The target was a bacterial YcfA family protein. Its site for this antibody Fv spanned several strands, the loops adjoining them and one side of a helix.

Target sequence: MNWPSVKARQVLAALFRLGWVEIRQCGSHKTLARTGWPNYIWAFSDGDELGRKMLSRIAKHTGLTPEDL

Starting Fv: VH: EVQLVQSGAEVKKPGASVKVSCKASGYTFTNALIHWVRQAPGQGLEWIGGIVTSVGVAKYRQKFQGRVTMTADTSTSTVYMELSSLRSEDTAVYYCARYPIGYGYYDNDLGMDVWGQGTLVTVSS VL: DVQVTQSPSSLSASVGDRVTITCRSSQSLLYGEGINSLSWYLHKPGKAPQLLIYEASNRQSGVPDRFSGSGSGTDFTLTISSLQPEDFATYYCMQSLEDPRTFGQGTKVEIK

Predicted complex (target, then binder):
């Protein structure tokens, strides 16, 4: 799959569209929840650029695909 | 059985660096955070920082910012903490601890449920 | 930073005694609709700390039911209903509402 390079806020918005919701914020970290998935800790600032390696890691834990971006 | 096993004791001179390892087993390494906590002689517990192992992003207590680096190696299920520019007041037992990720839509905060055995770091001239 | 302060700093007790330790936070530890971001740990010299209580009142798996936590907001209590020989240790509360995570100064429970 070909991942684009994107800002963290765009990825987070995509996760929300996939059904993830924020249930807690602790400083710069957010706890996200989605039915059928373990909770996920979102540790990125909105302006961070996320490349292919990082997006692949996020995808493993969230179900994100390149088409969602 | 969930375990965190740390590297052995270290003796260092002021100004040196130390890198402590914490190897996780018995759970899916990327499904939790790892935090680092130290105890200097005669003192209480002090939080140093924590790392999200799935993505390798760390946050540090401000007093350690610029001197501490935490990294995760998912291929070996190991977290490392490196502390540089050591001073005598950095003499302490250093612990890693697992902070599990919860489940469901209700808020949760499960605490540091499994701890490594500790690593004594001694900084002396 | 959120500060937590324990009381007392130390105490002497006998096996079978009821022991209470308090933890007071500089701000409320309630998050959202009612979990308190406070945990209690037991620590013996030469051993790793052990989680006793999370979310102020939930006992960790494997922790004896003589340990209980209570309180909400800013004031919390750890109670040991009948102290056992293995309970002589230092106890810490920790807040996890905000980073940096902060521990109380500790309460050393010693044999009388």
């Amino acid at each position: 799959m070909n991942w684009p390079s994107v800002k963290a806020r765009q990825v987070l918005a995509a996760l929300f569209r996939l059904g993830w919701v924020e249930i807690r914020q602790c400083g710069s970290h957010k706890t996200l929840a989605r039915t059928g998935w373990p909770n996920y800790i979102w540790a990125f600032s909105d302006g961070d650029e996320l490349g292919r390696k990082m997006l692949s890691r996020i995808a493993k834990h969230t179900g994100l695909t390149p088409e969602d971006l | 059985e969930v375990q965190l096993v740390q590297s052995g004791a270290e003796v260092k001179k002021p100004g040196a660096s130390v890198k402590v390892s914490c190897k996780a087993s018995g759970y899916t390494f990327t499904n939790a955070l790892i935090h680092w906590v130290r105890q200097a002689p005669g003192q209480g517990l002090e939080w140093i920082g924590g790392i999200v192992t799935s993505v390798g992003v760390a946050k540090y207590r401000q007093k350690f910012q610029g001197r501490v680096t935490m990294t995760a190696d998912t291929s070996t299920s190991t977290v490392y903490m490196e502390l540089s520019s050591l001073r005598s007041e950095d003499t302490a037992v250093y612990y890693c601890a697992r902070y599990p990720i919860g489940y469901g839509y209700y808020d949760n905060d499960l605490g540091m449920d499994v701890w490594g055995q500790g690593t004594l770091v001694t900084v002396s001239s | 930073d959120v500060q937590v302060t324990q009381s007392p700093s130390s105490l002497s007790a006998s096996v079978g005694d009821r022991v209470t330790i308090t933890c007071r936070s500089s701000q409320s530890l309630l998050y959202g609709e009612g979990i308190n971001s406070l945990s209690w740990y037991l620590h013996k010299p030469g051993k790793a700390p052990q989680l006793l209580i999370y979310e102020a009142s939930n006992r960790q798996s494997g922790v004896p039911d003589r340990f209980s936590g209570s309180g909400s907001g800013t004031d919390f209590t750890l109670t040991i209903s009948s102290l056992q020989p293995e309970d002589f240790a230092t106890y810490y509360c920790m807040q996890s509402l905000e980073d940096p995570r902060t521990f109380g100064q500790g309460t050393k429970v010693e044999i009388k």

Every structure here was computed, and every gain or loss in binding reflects how a structure prediction model rated that variant's interface, not a measurement. Binder residues are marked HC (heavy chain) or LC (light chain) and numbered sequentially along each chain; unmarked residues are the target's. Each trial was compared with the reference, the best design up to that point.

Trial 1 put aspartate in place of LC Tyr31 and tyrosine in place of LC Ser37. The original tyrosine lay against Arg24 and hydrogen-bonded to the Gln25 backbone, while the serine bonded to Arg24. The variant came out behind in the prediction. It had no reliable pose, so crowding of Arg24 by the new ring was only a possibility.

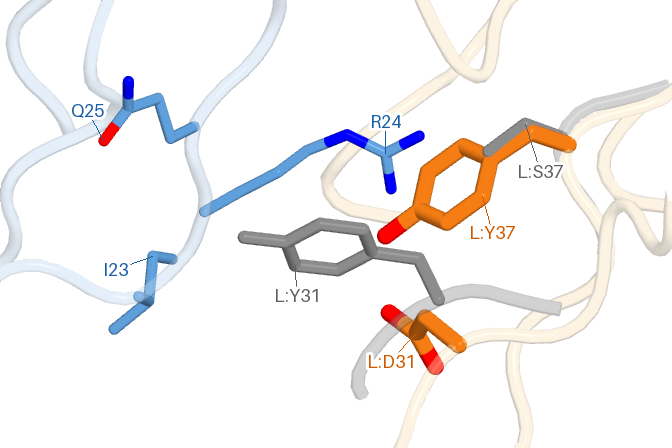
Aspartate at LC 31 and tyrosine at LC 37, overlaid on the reference pose near Arg24 and Gln25, with old side chains gray, new ones orange and target residues blue. Each close-up shows one of several predicted models, with close polar atoms joined by dashes; only those that persist from model to model count as bonds in the text.

Trial 2 used aspartate in place of HC Thr30, which rested on His61, and tyrosine in place of HC Leu110, which had no consistent contact. Predicted to bind more tightly, this design became the reference. The aspartate formed a salt bridge with Lys60 and a backbone hydrogen bond to His61, while the tyrosine found no regular partner. Charge pairing with the helix plausibly helped, though the changes were not separated here.

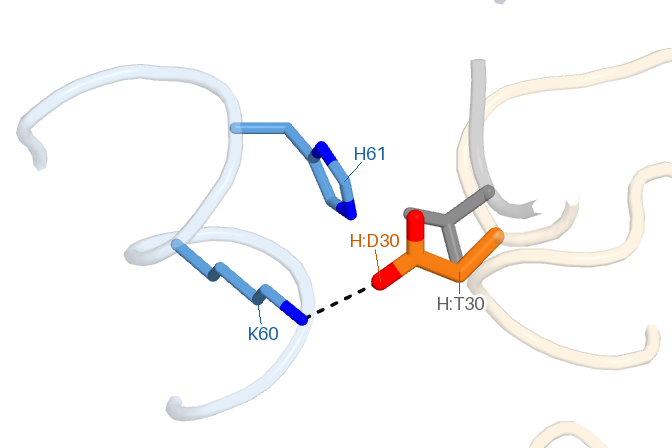
Aspartate in place of HC Thr30, beside Lys60 and His61.

Trial 3 combined valine in place of HC Tyr103, serine in place of HC Tyr105 and phenylalanine in place of LC Tyr31. HC Tyr103 had covered Gly36, Trp37 and Pro38. HC Tyr105 had lain across Val21, Ala33, Arg34 and Thr35, bonding to the last, and LC Tyr31 had met Arg24 and Gln25. Predicted binding was much weaker, and no dependable pose emerged. Removing two aromatic rings from HC CDR3 may have cost too much packing.

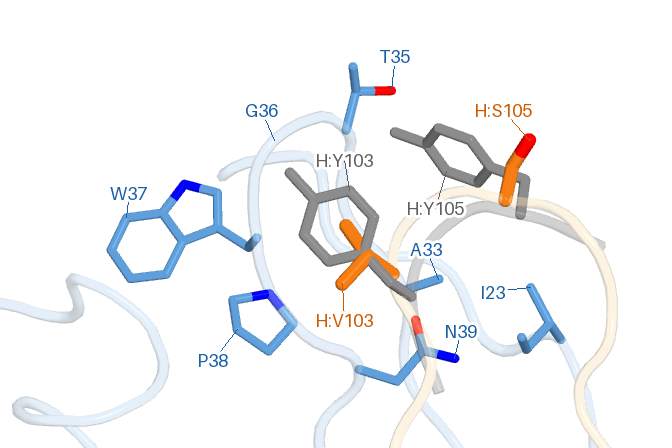
Serine at HC 105 and valine at HC 103, near Ala33, Thr35 and Pro38.

In trial 4, tryptophan stood in place of LC Tyr31, the partner of Arg24 and Gln25, and leucine in place of LC Asp99, which grazed Cys26, Gly27 and His29. The pair came out far behind in the prediction. The complex was too uncertain to show whether added bulk or lost charge mattered.

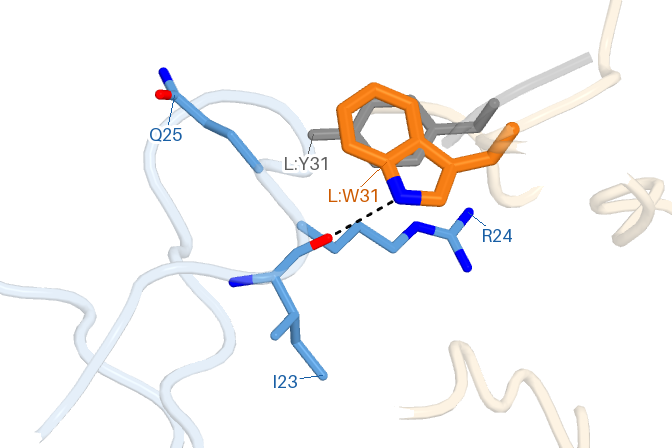
Tryptophan in place of LC Tyr31, with Ile23, Arg24 and Gln25.

Trial 5 tested isoleucine in place of HC Val55, which touched Phe44 and Met54, with valine in place of HC Tyr103, which lay along Gly36 to Pro38. The variant was predicted to bind more weakly and could not be placed reliably. It shared the valine at HC 103 with trial 3, suggesting that the ring was useful, though neither trial isolated it.

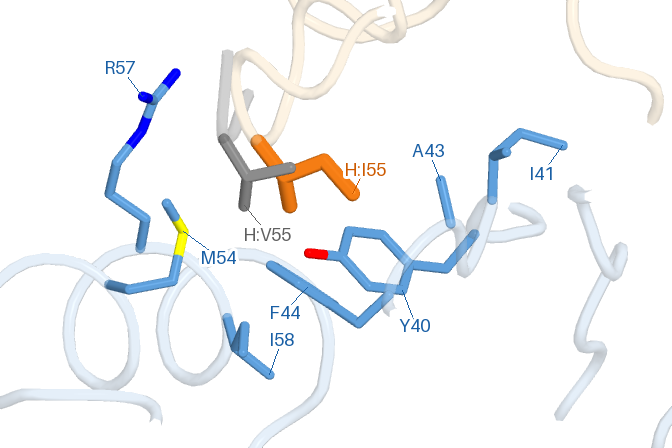
Isoleucine in place of HC Val55, near Phe44 and Met54.

Trial 6 introduced isoleucine in place of LC Ser96 and glutamine in place of LC Asp99. The serine had only brushed Arg24 and Cys26, and the aspartate Cys26, Gly27 and His29. This design fell behind in the prediction. Isoleucine remained marginal and glutamine gained a hydrogen bond to His29, so the contacts did not explain the loss.

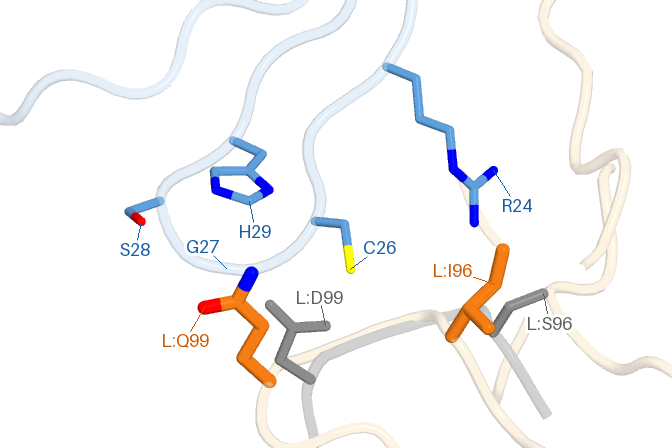
Glutamine at LC 99 and isoleucine at LC 96, with Arg24, Cys26 and His29.

Trial 7 put aspartate in place of HC Ser54, which was loosely adjacent to Tyr40, Arg57 and His61, and asparagine in place of HC Ile101, which leaned on Asn39 and Ile41. It came out ahead in the prediction, and both changes were kept. Aspartate hydrogen-bonded to Tyr40 and His61; asparagine still touched Ile41 and bonded to the Asn39 backbone. HC Asn31 also shifted from Asn39 and His61 to Tyr40 and Ile41. Either change may have helped by satisfying the target's polar groups.

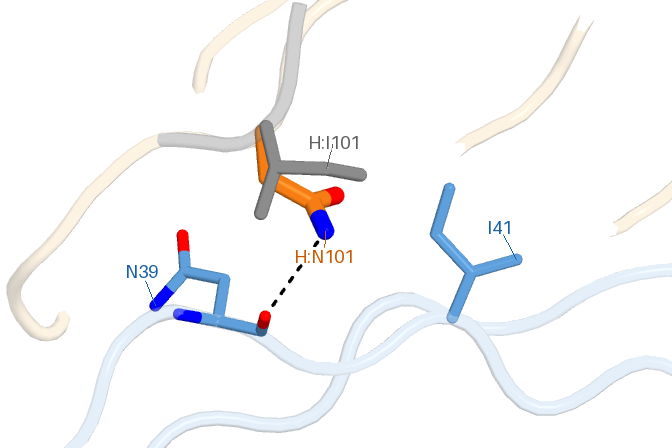
Asparagine in place of HC Ile101, beside Asn39 and Ile41.

Trial 8 paired serine in place of HC Val55, which sat against Phe44 and Met54, with glutamine in place of LC Tyr31, which engaged Arg24 and the Gln25 backbone. Weaker binding was predicted. Glutamine reproduced the tyrosine's contacts, whereas serine kept Phe44 but lost Met54, so poorer cover of that hydrophobic patch was a likely contributor.

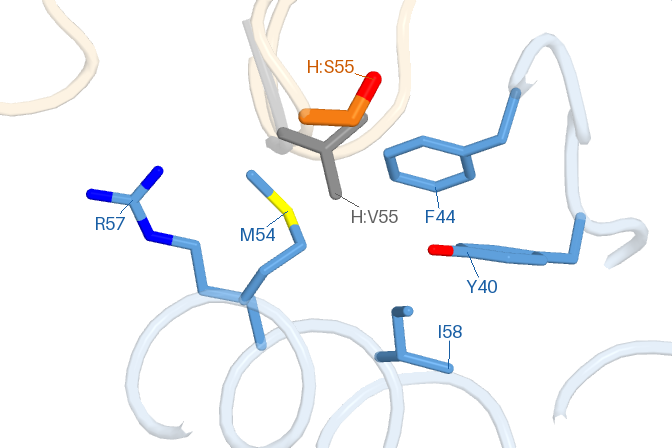
Serine in place of HC Val55, near Phe44 and Met54.

Trial 9 made one change, threonine in place of HC Asp30, which by then only skimmed His61. The variant came out behind in the prediction. Threonine was equally peripheral, but HC Asn31 lost its hold on Tyr40 and Ile41, while HC Leu33 gained contact with Ile41. The aspartate may have helped position its neighbour or complemented the basic helix.

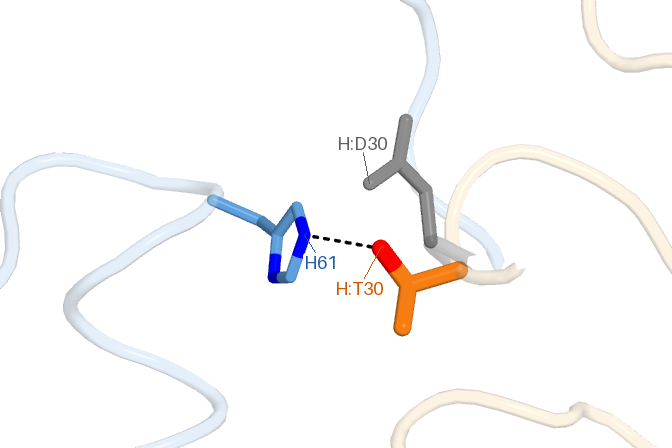
Threonine in place of HC Asp30, with His61.

Trial 10 set lysine in place of LC Gly32, which had no persistent contact with the target. Tighter binding was predicted, and the lysine joined the reference. It made no lasting contact either, and HC Asp54 lost some packing against His61, leaving the gain unexplained.

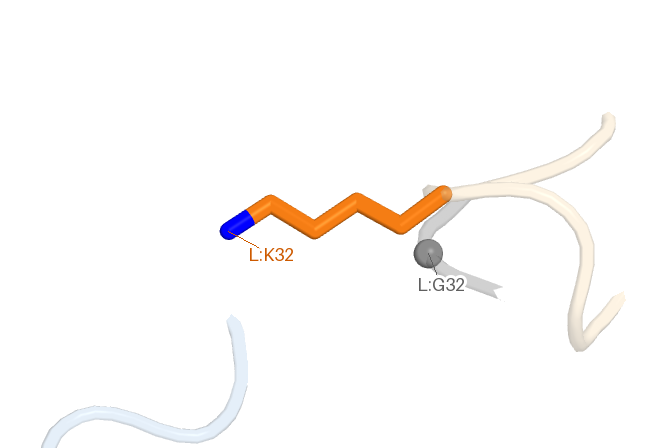
Lysine in place of LC Gly32, with no target residue close enough to draw.

Trial 11 brought together glutamine in place of HC Lys59, histidine in place of HC Tyr105 and alanine in place of LC Asp99. The lysine had touched Ser28, the tyrosine Val21 and Ala33 through Thr35, and the aspartate Gly27. The prediction put the variant far behind. Without a trustworthy pose, the loss could not be assigned among the three.

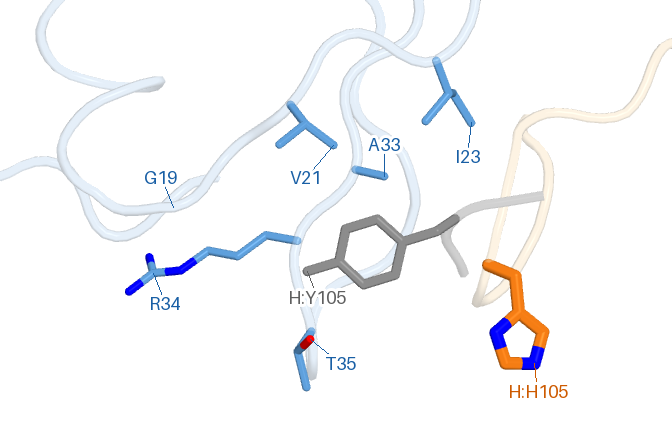
Histidine in place of HC Tyr105, overlaid on the reference pose near Val21, Ala33 and Thr35.

Trial 12 had isoleucine in place of HC Val57, which rested on Ala43 and Phe44, and lysine in place of LC Leu97, at the fringe of Gln25 and Cys26. It was predicted to bind much more weakly. Both new residues kept the old contacts, although HC Asn108 lost a hydrogen bond to Asn39. These small shifts did not readily account for so large a drop.

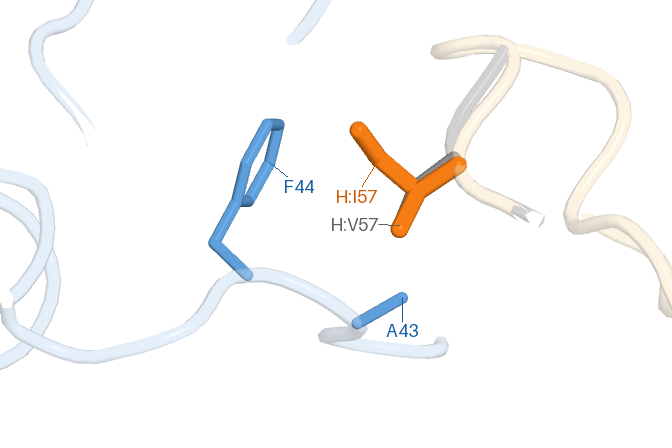
Isoleucine in place of HC Val57, beside Ala43 and Phe44.

Trial 13 used aspartate in place of HC Lys59, which touched Ser28, and leucine in place of LC Arg101, which scarcely reached Cys26 and His29. It came out ahead in the prediction and became the reference. Aspartate hydrogen-bonded to both the side chain and backbone of Ser28, leucine had no regular contact, and HC Val52 now met His29. The new bonds or removal of the arginine may have let this loop sit better.

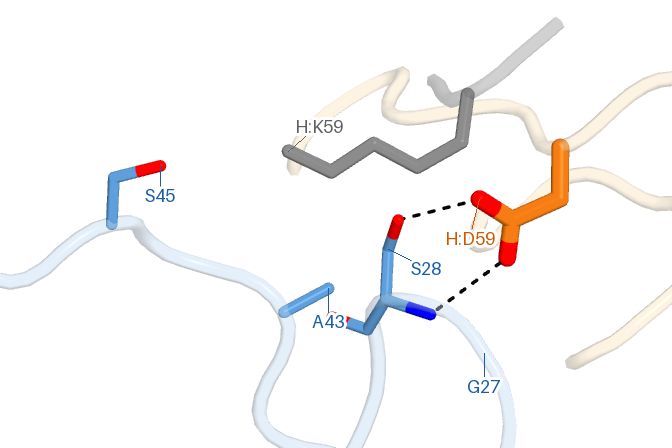
Aspartate in place of HC Lys59, near Ser28 and Ala43.

Trial 14 put lysine in place of HC Asp59, phenylalanine in place of HC Tyr105 and threonine in place of LC Tyr31. Besides their packing, the old residues had hydrogen-bonded to Ser28, Thr35 and Gln25, respectively. The design was predicted to bind more tightly, and all three changes were carried forward. Lysine bonded to Ser28 and the Ala43 backbone, phenylalanine kept Val21, Ala33 and Arg34 but not Thr35, and threonine lay against Gln25. LC Lys32 gained a salt bridge with Glu22, although it also neared the like-charged Lys30, as LC Glu33 did Glu22. The new pairings perhaps outweighed these costs, and the Thr35 bonds appeared dispensable.

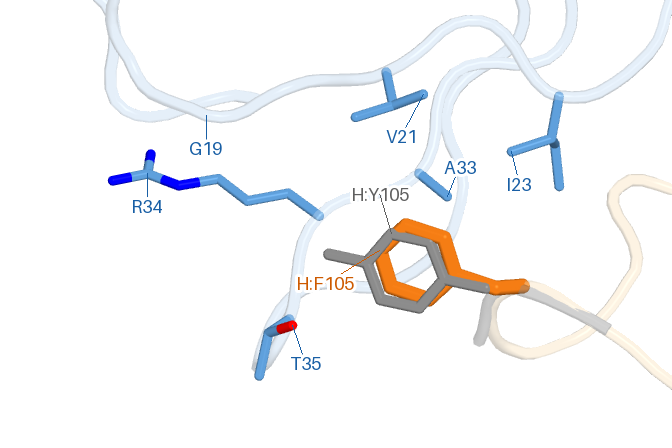
Phenylalanine in place of HC Tyr105, with Val21, Ala33, Arg34 and Thr35.

Trial 15 tested isoleucine in place of HC Asn101, which bonded to Asn39 and touched Ile41, and tyrosine in place of HC Phe105, which covered Val21, Ala33 and Arg34. The pair landed far behind in the prediction. Tyrosine recovered the Thr35 bonds, but isoleucine offered only packing, and HC Asn31 and HC Leu33 stopped packing against Ile41. Read with trial 7, this suggested that asparagine's hydrogen bonding mattered, though it was never tested alone.

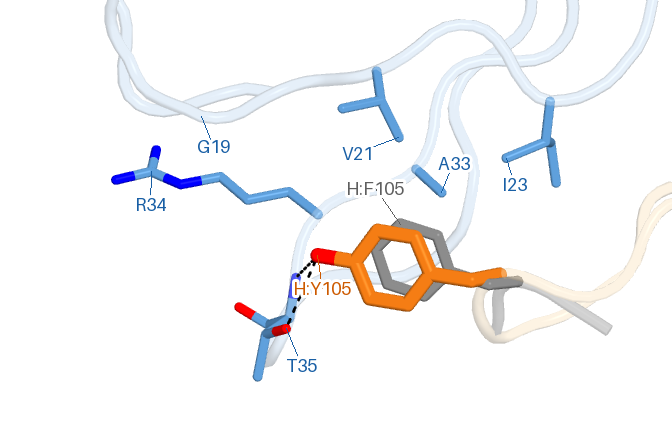
Tyrosine in place of HC Phe105, with Val21, Ala33, Arg34 and Thr35.

In trial 16, leucine stood in place of both HC Lys59, which bonded to Ser28 and Ala43, and LC Asp99, which now lay against Gly27 and bonded to Ser28. Much weaker binding was predicted, with no credible pose. Leucine's side chain cannot hydrogen-bond, so the loop probably lost its polar partners.

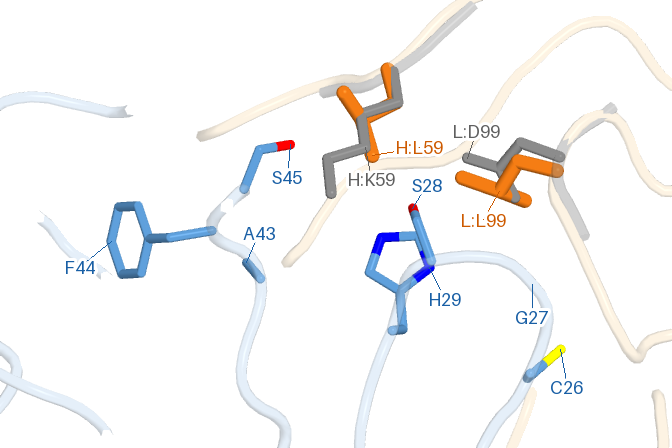
Leucines at HC 59 and LC 99, overlaid on the reference pose near Gly27, Ser28 and Ala43.

Trial 17 combined threonine in place of HC Asp30, which leaned on His61, with tyrosine in place of HC Val55, which touched Phe44 and Met54. It came out far behind in the prediction. Tyrosine added packing with Tyr40 and Ala43 and bonds to the Ile41 and Ala43 backbones, but threonine hardly reached His61 and HC Asp54 lost a salt bridge with Lys60. Threonine had already lost ground alone, and the large ring may also have displaced its neighbours.

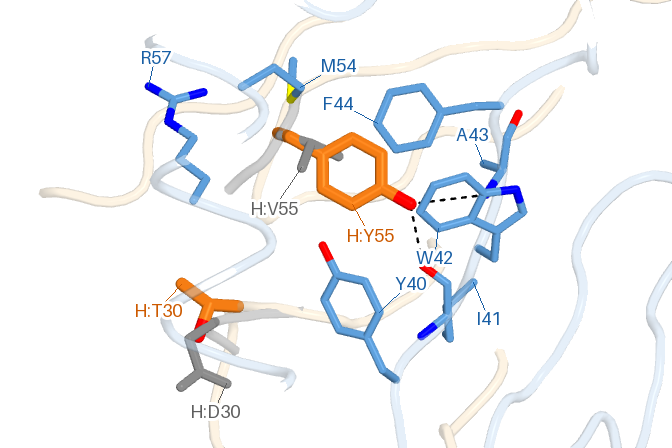
Tyrosine at HC 55 and threonine at HC 30, with Tyr40, Ile41, Ala43, Phe44 and Met54.

The best design overall was that of trial 14, which had a confidently modelled interface and came out far ahead of the start in the prediction. It differed from the start by carrying HC Asp30, HC Asp54, HC Asn101, HC Phe105, HC Tyr110, LC Thr31, LC Lys32 and LC Leu101.

Final Fv: VH: EVQLVQSGAEVKKPGASVKVSCKASGYTFDNALIHWVRQAPGQGLEWIGGIVTDVGVAKYRQKFQGRVTMTADTSTSTVYMELSSLRSEDTAVYYCARYPNGYGFYDNDYGMDVWGQGTLVTVSS VL: DVQVTQSPSSLSASVGDRVTITCRSSQSLLTKEGINSLSWYLHKPGKAPQLLIYEASNRQSGVPDRFSGSGSGTDFTLTISSLQPEDFATYYCMQSLEDPLTFGQGTKVEIK

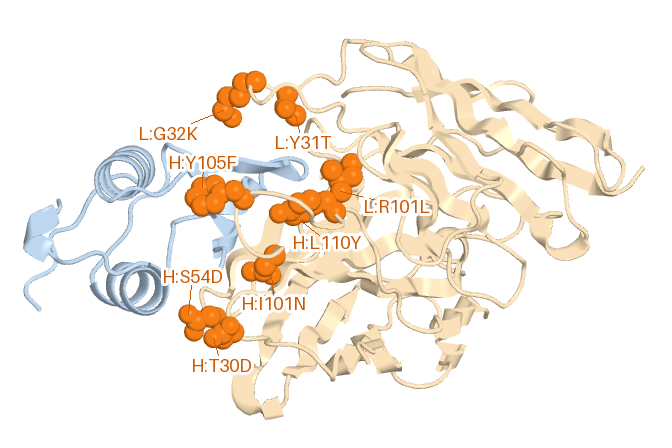
The final complex, with the target pale blue, the binder pale orange and side chains that differ from the start as orange spheres.

Against this target, the predictions favored acidic residues at HC 30 and HC 54, facing the helix that bears Arg57, Lys60 and His61. Along Asn39 to Ile41 they favored hydrogen-bonding amides, HC Asn31 and HC Asn101, beside nonpolar packing from HC Leu33 and HC Val52. Compact valines at HC 55 and HC 57 suited the patch around Phe44, and an aromatic ring at HC 105 covered Val21 and Ala33 without needing a hydroxyl. Ser28 was best served by polar partners at HC 59 and LC 99. In the final model, LC Lys32 paired with Glu22, while HC Tyr110 and LC Glu55 held Arg24.

The predictions disfavored variants that replaced either of those valines, removed the ring at HC 103 or gave up LC Asp99, even when new contacts appeared. Only HC Asp30 and LC Lys32 were supported by single changes; the other preferences were inferred from combined changes and modelled contacts.